User: The target is a DinB-like domain-containing protein from unclassified Armatimonadota: MSTTAALTAQYLGTLAMLRQSVERCPADLWEKTAGMRPRQFWRIAYHATYYTDLYLAQTEADFTDPPHYQEEATNLWAEPKDGVQPRTLTPDEVLAYIDEVMAGLPARVEALDLEAPESGYHWYPGFTKLEHQFLNLRHLGIHVGQLQELLMGAGVDVNWLSRAK

The starting design is an 82-residue minibinder: MKSFSRMDAAQLQAELRDILRNGKGNGEDAHNLVFIYRRASRLEKAGAPNPEIIRAVRQEAREASERAARALMAAGEPQPIY

Predicted starting complex, target first:
């Protein structure tokens, strides 16, 4: 199995678990704060999807924000000073975004120059593109774990996927 | 850590200057510099007022955030999640 094929399989498996987390989320959990604001279930899911999308580009300059992008919706650490909230995306809107990223992912991973000596993002200097992809996969996995813990705490069962087909 | 998502060019410039003058060189400063850069980039793409300020803030925040990231990695200090 090539490195490209292995990365693709692990990304798709992890995104499938993210997708399941959104699908199984009870309506009353969707906007619930997970610890401190702005860490809501939907924002964690959106943030994880957005940064997976962002880092699948060879460089930051090659990436264009999706049309539904809200800067506030991807920030898990701070809210605007005036307290104005982003528009809550519905579960169907977040599922559509996850599906879009999953659908494009095999071609995007194949197009990456994994041997490039730079990550393409100046806040990750000194990372090869290959290491940057492992960082991206690890980051996605951490957030899936956070969502799965919230679901299980609410009595919702979850599934482990070692690989997506 | 701060949200910059609703700031204009002058507000971003003030935040950048404060970090450059008074910053501690920690993960919070590194986080804030990256998000000042990203907000300035979006203002530039949107054609927001004061394009000269926006361009200068974007460039300076980019350089400062890269320096901060390199320094934190060299020291083995925690970096923010992006």
């Amino acid at each position: 199995m090539s490195t490209t094929a292995a990365l693709t399989a692990q990304y798709l498996g992890t995104l499938a678990m993210l997708r399941q987390s959104v699908e199984r989320c009870p309506a009353d959990l969707w906007e619930k704060t997970a610890g401190m604001r702005p860490r809501q279930f939907w924002r964690i899911a959106y943030h994880a999807t957005y940064y997976t999308d962002l880092y699948l580009a060879q460089t930051e300059a090659d990436f264009t924000d999706p049309p539904h992008y809200q800067e506030e919706a991807t920030n898990l650490w701070a809210e605007p000073k005036d307290g104005v909230q982003p528009r809550t995306l519905t579960p169907d809107e977040v599922l559509a975004y996850i599906d879009e990223v999953m659908a494009g992912l095999p071609a995007r991973v194949e197009a990456l120059d994994l041997e490039a000596p730079e990550s393409g993002y100046h806040w990750y200097p000194g990372f090869t593109k290959l290491e940057h992809q492992f960082l991206n996969l690890r980051h996605l996995g951490i957030h899936v774990g956070q969502l799965q813990e919230l679901l299980m705490g609410a009595g919702v069962d979850v599934n482990w996927l070692s690989r997506a087909k | 850590m701060k949200s910059f998502s609703r700031m204009d060019a002058a507000q971003l410039q003030a935040e950048l200057r404060d970090i450059l003058r008074n910053g501690k060189g920690n993960g919070e400063d590194a986080h804030n510099l990256v998000f000042i850069y990203r907000r300035a980039s979006r203002l530039e793409k949107a054609g927001a007022p004061n394009p000269e300020i926006i361009r200068a803030v974007r460039q300076e925040a980019r350089e400062a955030s890269e320096r901060a990231a390199r320094a934190l990695m060299a020291a083995g200090e925690p970096q923010p999640i992006y």

What is the site like?

Model: It combines acidic target residues (Glu60, Asp65, Glu71, Glu72) with aromatic ones (Tyr50, Tyr51, Tyr69, Trp77, Trp123). The binder meets it with helices 2 and 3 and both terminal loops. Every structure and outcome here is computed, and none is measured. Each round modifies the template, meaning the best design so far.

User: What would you expect from Arg39Met/Arg42Met/Glu66Tyr?

Model: Expect much weaker binding. Both helix 2 arginines lose salt bridges to target Glu71, and position 42 also loses its bonds to target Asp65, Tyr50 and Tyr69. Methionine cannot supply that polar chemistry. On helix 3, position 66 trades target His122 for Pro125.

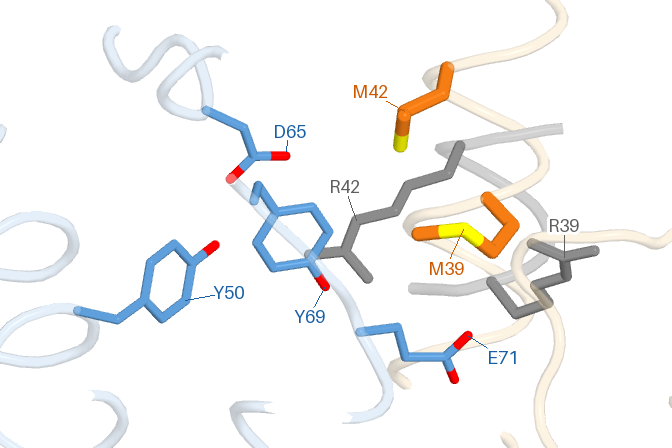
Arg42Met/Arg39Met near target Asp65 and Glu71, with old side chains gray, new ones orange and target residues blue. Only one of the repeated predictions is pictured each time, with dashes for its possible hydrogen bonds; only those that persist from model to model count as bonds in the text.

User: Is Phe35Val/Arg38Leu/Arg42Tyr harmful or helpful?

Model: Very harmful, the predictions say. On helix 2, Leu38 forfeits hydrogen bonds to target Tyr50 and Tyr51, while Val35 and Tyr42 find no lasting partner. Losing both arginines' polar contacts is the likely cost.

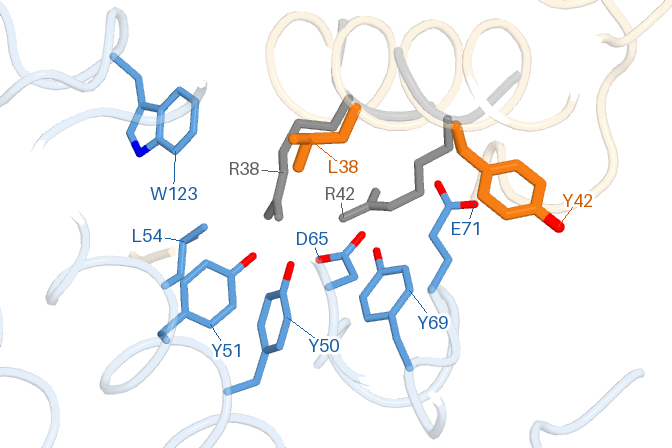
Arg38Leu/Arg42Tyr near target Tyr50, Tyr51 and Asp65.

User: Good or bad for binding: Arg38Tyr/Glu66Leu?

Model: Predicted to be very bad. Binder Tyr38 rests against target Trp123 instead of bonding to Tyr50 and Tyr51, and binder Leu66 leaves target His122 for Pro125. Either substitution could be responsible.

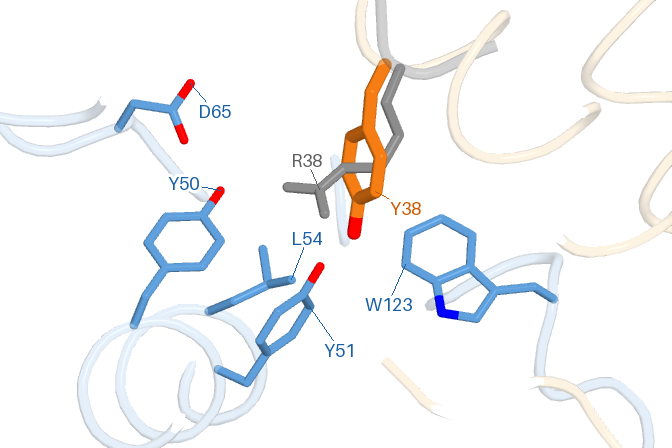
Arg38Tyr near target Tyr50, Tyr51 and Trp123.

User: What should I expect from Arg42Gly/Ala69Tyr/Arg70Ile?

Model: Expect roughly unchanged binding. Glycine abandons the arginine's contacts, while both new helix 3 residues still meet target Pro125. The binder shifts, hydrogen-bonding its N-terminal loop to target Glu72 and Lys81, which may compensate.

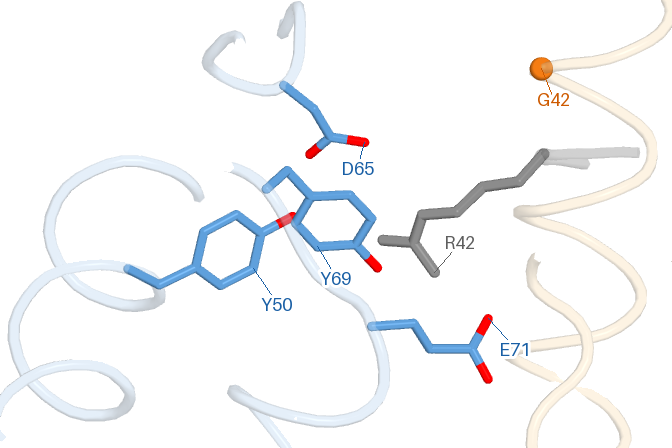
Arg42Gly near target Asp65, Tyr69 and Glu71.

User: Does Ser3Gln/Ile81Thr help or harm?

Model: Neither, by prediction. In the terminal loops, Gln3 reaches more of the target, including Glu72, Asn75 and Pro80, but Thr81 only grazes target Trp77. Gain and loss may cancel, and the starting design remains the template.

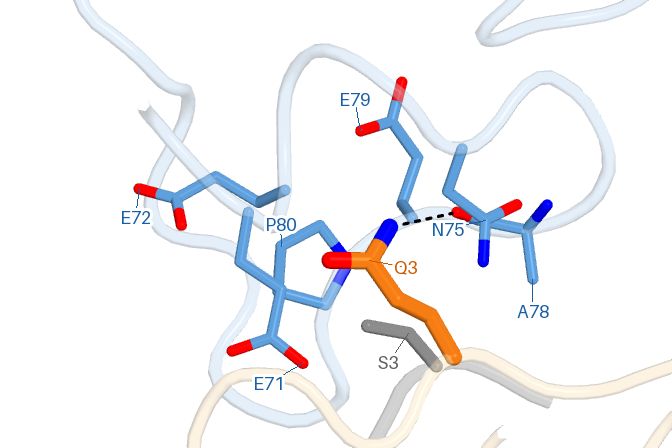
Ser3Gln near target Glu72, Ala78 and Pro80.

User: Good or bad: Met1Tyr/Tyr82Ile?

Model: Good for predicted binding, and this becomes the template. Where Met1 lies against target Trp77 alone, Tyr1 spreads across target Asn75 and Trp77 through Pro80, hydrogen-bonding to Asn75 and pairing backbones with Lys81. At the other end, binder Ile82 nestles against target Tyr51 and Trp123, its backbone bonding to Tyr55 and Tyr124 instead of His139. The binder shifts, and both ends seem better anchored, though their contributions cannot be separated.

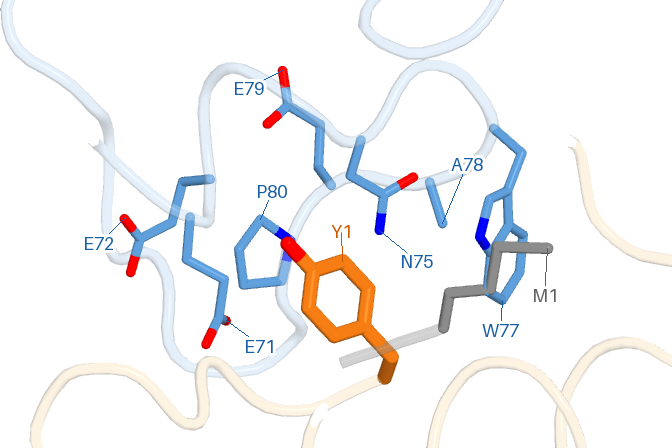
Met1Tyr near target Asn75, Trp77 and Pro80, with the old binder overlaid on the new pose.

User: What would Ser5Asp/Phe35Trp do?

Model: Expect little change in binding. On helix 2, Trp35 adds contact with target Tyr51 and a hydrogen bond to Tyr69. Binder Asp5, however, loses serine's bond to target Glu72 and puts negative charge beside Glu71.

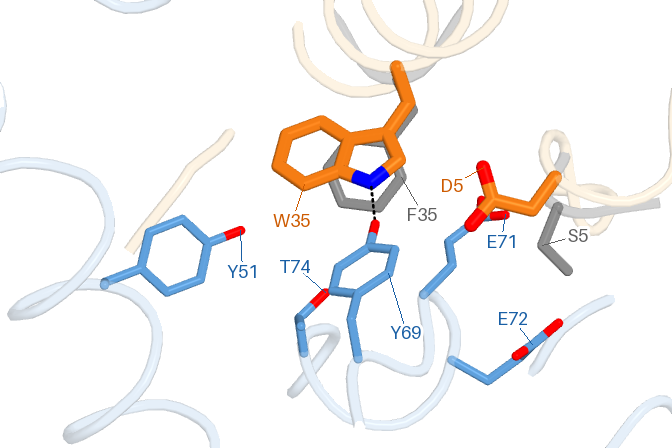
Phe35Trp/Ser5Asp near target Tyr51, Tyr69 and Glu71.

User: Is Ser3Ala/Phe4Met harmful or helpful?

Model: Neither, as modelled. Binder Ala3 loses hydrogen bonds to target Glu72 and Asp82, suggesting these are dispensable. Binder Met4 keeps the backbone bond to target Glu71, which needs no aromatic ring.

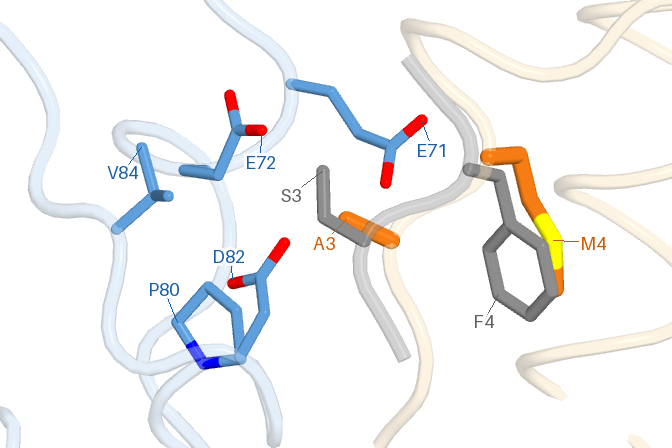
Ser3Ala/Phe4Met near target Glu71, Glu72 and Asp82.

User: Good or bad for binding: Ser5Asp/Ile81Val?

Model: Predicted to be neither. Binder Asp5 again sits by the like-charged target Glu71 while retaining its backbone bond there. Binder position 81 only skims the target with either side chain, so shortening it probably matters little.

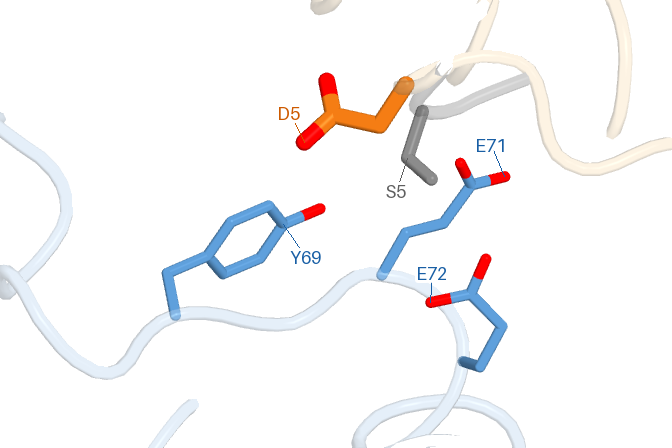
Ser5Asp near target Glu71 and Glu72.

User: What do you expect from His31Phe/Arg62Gln/Ile82Phe?

Model: Expect about the same binding. Phe31 on helix 2 and Gln62 on helix 3 lose hydrogen bonds to target Trp77 and His122 respectively, but stay against them. Although the binder shifts, its Phe82 preserves isoleucine's contacts.

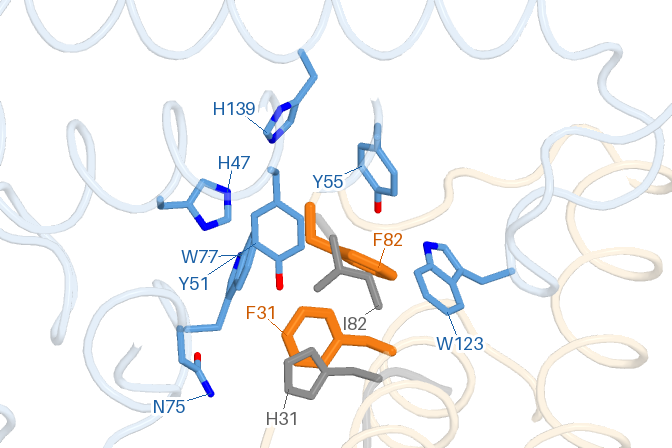
Ile82Phe/His31Phe near target Tyr51, Trp77 and Trp123.

User: Harmful or helpful: Tyr1Phe/Phe4Leu?

Model: Neither, in the predictions. Binder Phe1 gives up tyrosine's side-chain contacts, yet still pairs backbones with target Lys81, and binder Leu4 holds onto target Glu71. Backbone bonds may be doing much of this loop's work.

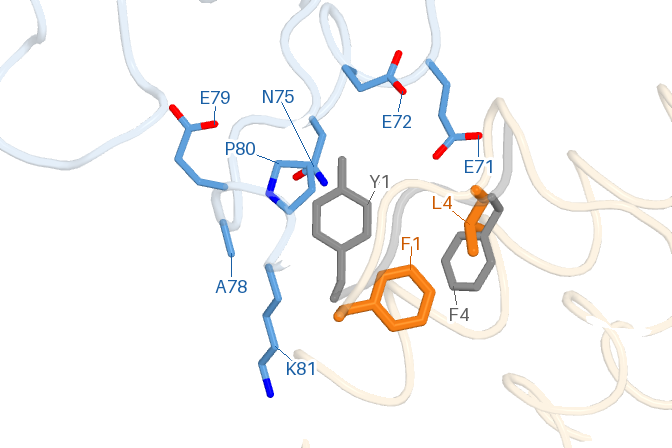
Tyr1Phe/Phe4Leu near target Glu71, Asn75 and Lys81.

User: Is Tyr1Trp/Ala69Gly good or bad?

Model: Bad for predicted binding. Binder Trp1 touches more of the target than tyrosine does, but Gly69 on helix 3 nearly loses target Trp123 and Pro125. Glycine removes a methyl group and tends to destabilize helices, which could explain the decline, although tryptophan may share the blame.

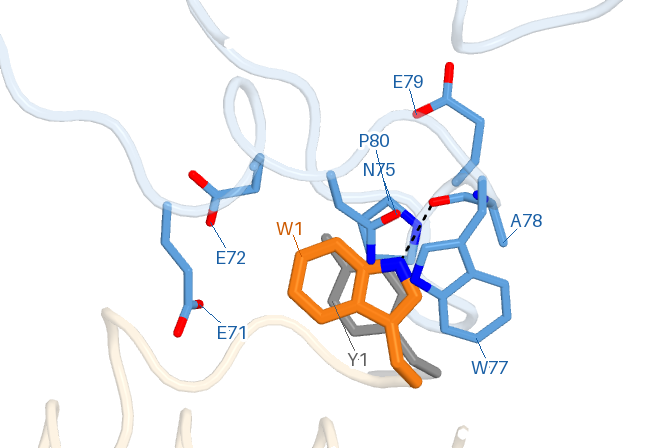
Tyr1Trp near target Asn75, Trp77 and Ala78.

User: What would you expect with Tyr1Val/Ser3Lys/Gln79Leu?

Model: Expect much weaker binding. Binder Val1 retains only target Trp77, losing the Lys81 backbone pairing, and binder Lys3 brings positive charge near target Arg43. The binder shifts and its Phe4 releases target Glu71. New contacts from Leu79, in the C-terminal loop, to target Tyr124 and Phe127 apparently cannot make up for this.

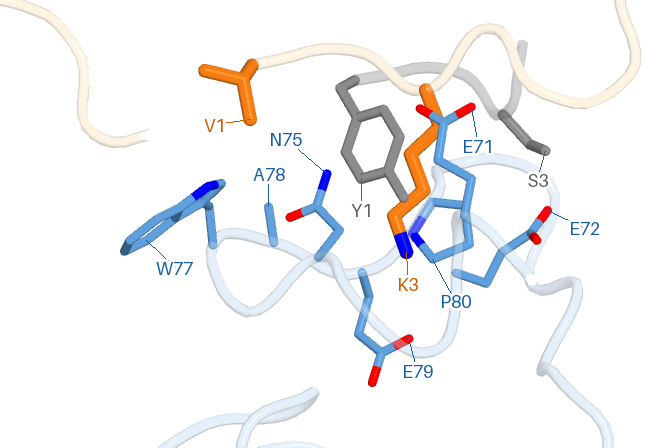
Ser3Lys/Tyr1Val near target Glu72, Trp77 and Pro80.

User: Does Phe35Trp/Ser65Val harm or help?

Model: Neither, as computed. Binder Trp35 lies against target Glu71 just as phenylalanine does. On helix 3, Val65 exchanges a hydrogen bond to target His122 for nonpolar contact with His122 and Trp123, seemingly an even trade.

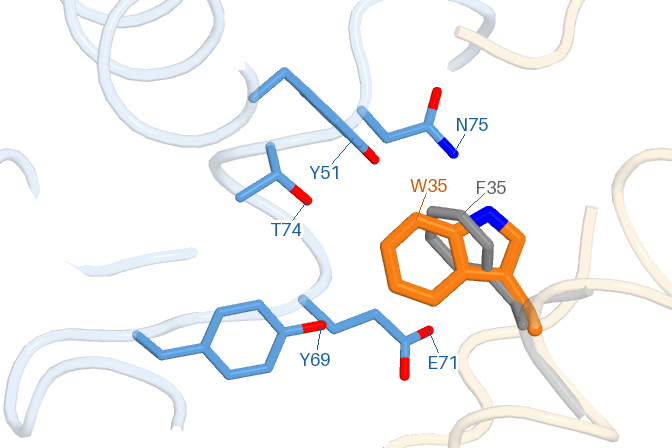
Phe35Trp near target Tyr51, Tyr69 and Glu71.

User: Good or bad for binding: Phe4Asn/Arg42Glu?

Model: Very bad, by prediction. Binder Glu42 replaces a salt bridge to target Asp65 with likely repulsion and loses the bond to target Tyr69. Binder Asn4 also detaches from target Glu71, so both may contribute.

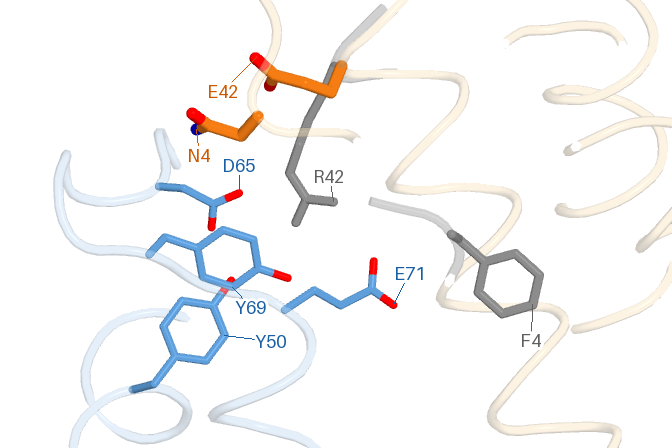
Arg42Glu/Phe4Asn near target Asp65, Tyr69 and Glu71.

User: What should I expect from Phe4Tyr/Ile53Glu/Arg62His?

Model: Expect stronger binding, probably, and this becomes the template. Binder Tyr4 keeps the same hold on target Glu71. On helix 3, position 53 stays off the interface, and His62 touches target His122 without arginine's hydrogen bond. Elsewhere, binder Tyr1 moves its hydrogen bond from target Asn75 to Glu71. These contacts do not clearly explain the gain.

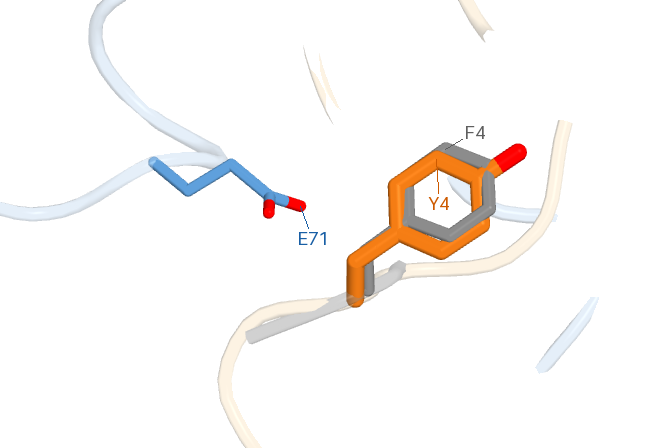
Phe4Tyr beside target Glu71.

User: Which design comes out best overall?

Model: The one carrying Met1Tyr/Phe4Tyr/Ile53Glu/Arg62His/Tyr82Ile: YKSYSRMDAAQLQAELRDILRNGKGNGEDAHNLVFIYRRASRLEKAGAPNPEEIRAVRQEAHEASERAARALMAAGEPQPII

It is predicted to be far better than the start, with a confidently modelled interface.

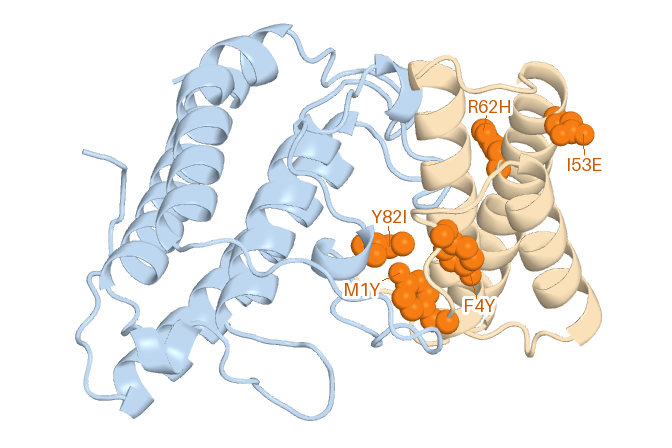
The final complex, with the target pale blue, the binder pale orange and side chains that differ from the start as orange spheres.

User: What does this target want from a binder?

Model: The predictions favor long, positive side chains on helix 2. Binder Arg38, Arg42 and Lys45 engage the acidic patch formed by target Glu60 and Asp65, and the arginines also bond to target Tyr50 and Tyr69. Binder Val34, Tyr37, Ala69 and Met73 supply nonpolar surface against target Trp123 and Pro125.

At the termini, they favor tyrosine or phenylalanine at binder position 1, tyrosine or a sizeable hydrophobic residue at 4, and isoleucine or phenylalanine at 82, each with backbone hydrogen bonds to the target. Binder positions 5, 35 and 81 tolerate the alternatives tried.

They argue against replacing binder Arg38 or Arg42: every such round fares far worse except the one containing Gly42, where the binder repositions. Since no substitution is tried alone, these lessons remain inferences. With that caution, the predictions also favor avoiding valine at binder position 1, lysine at 3, asparagine at 4 and glycine at 69.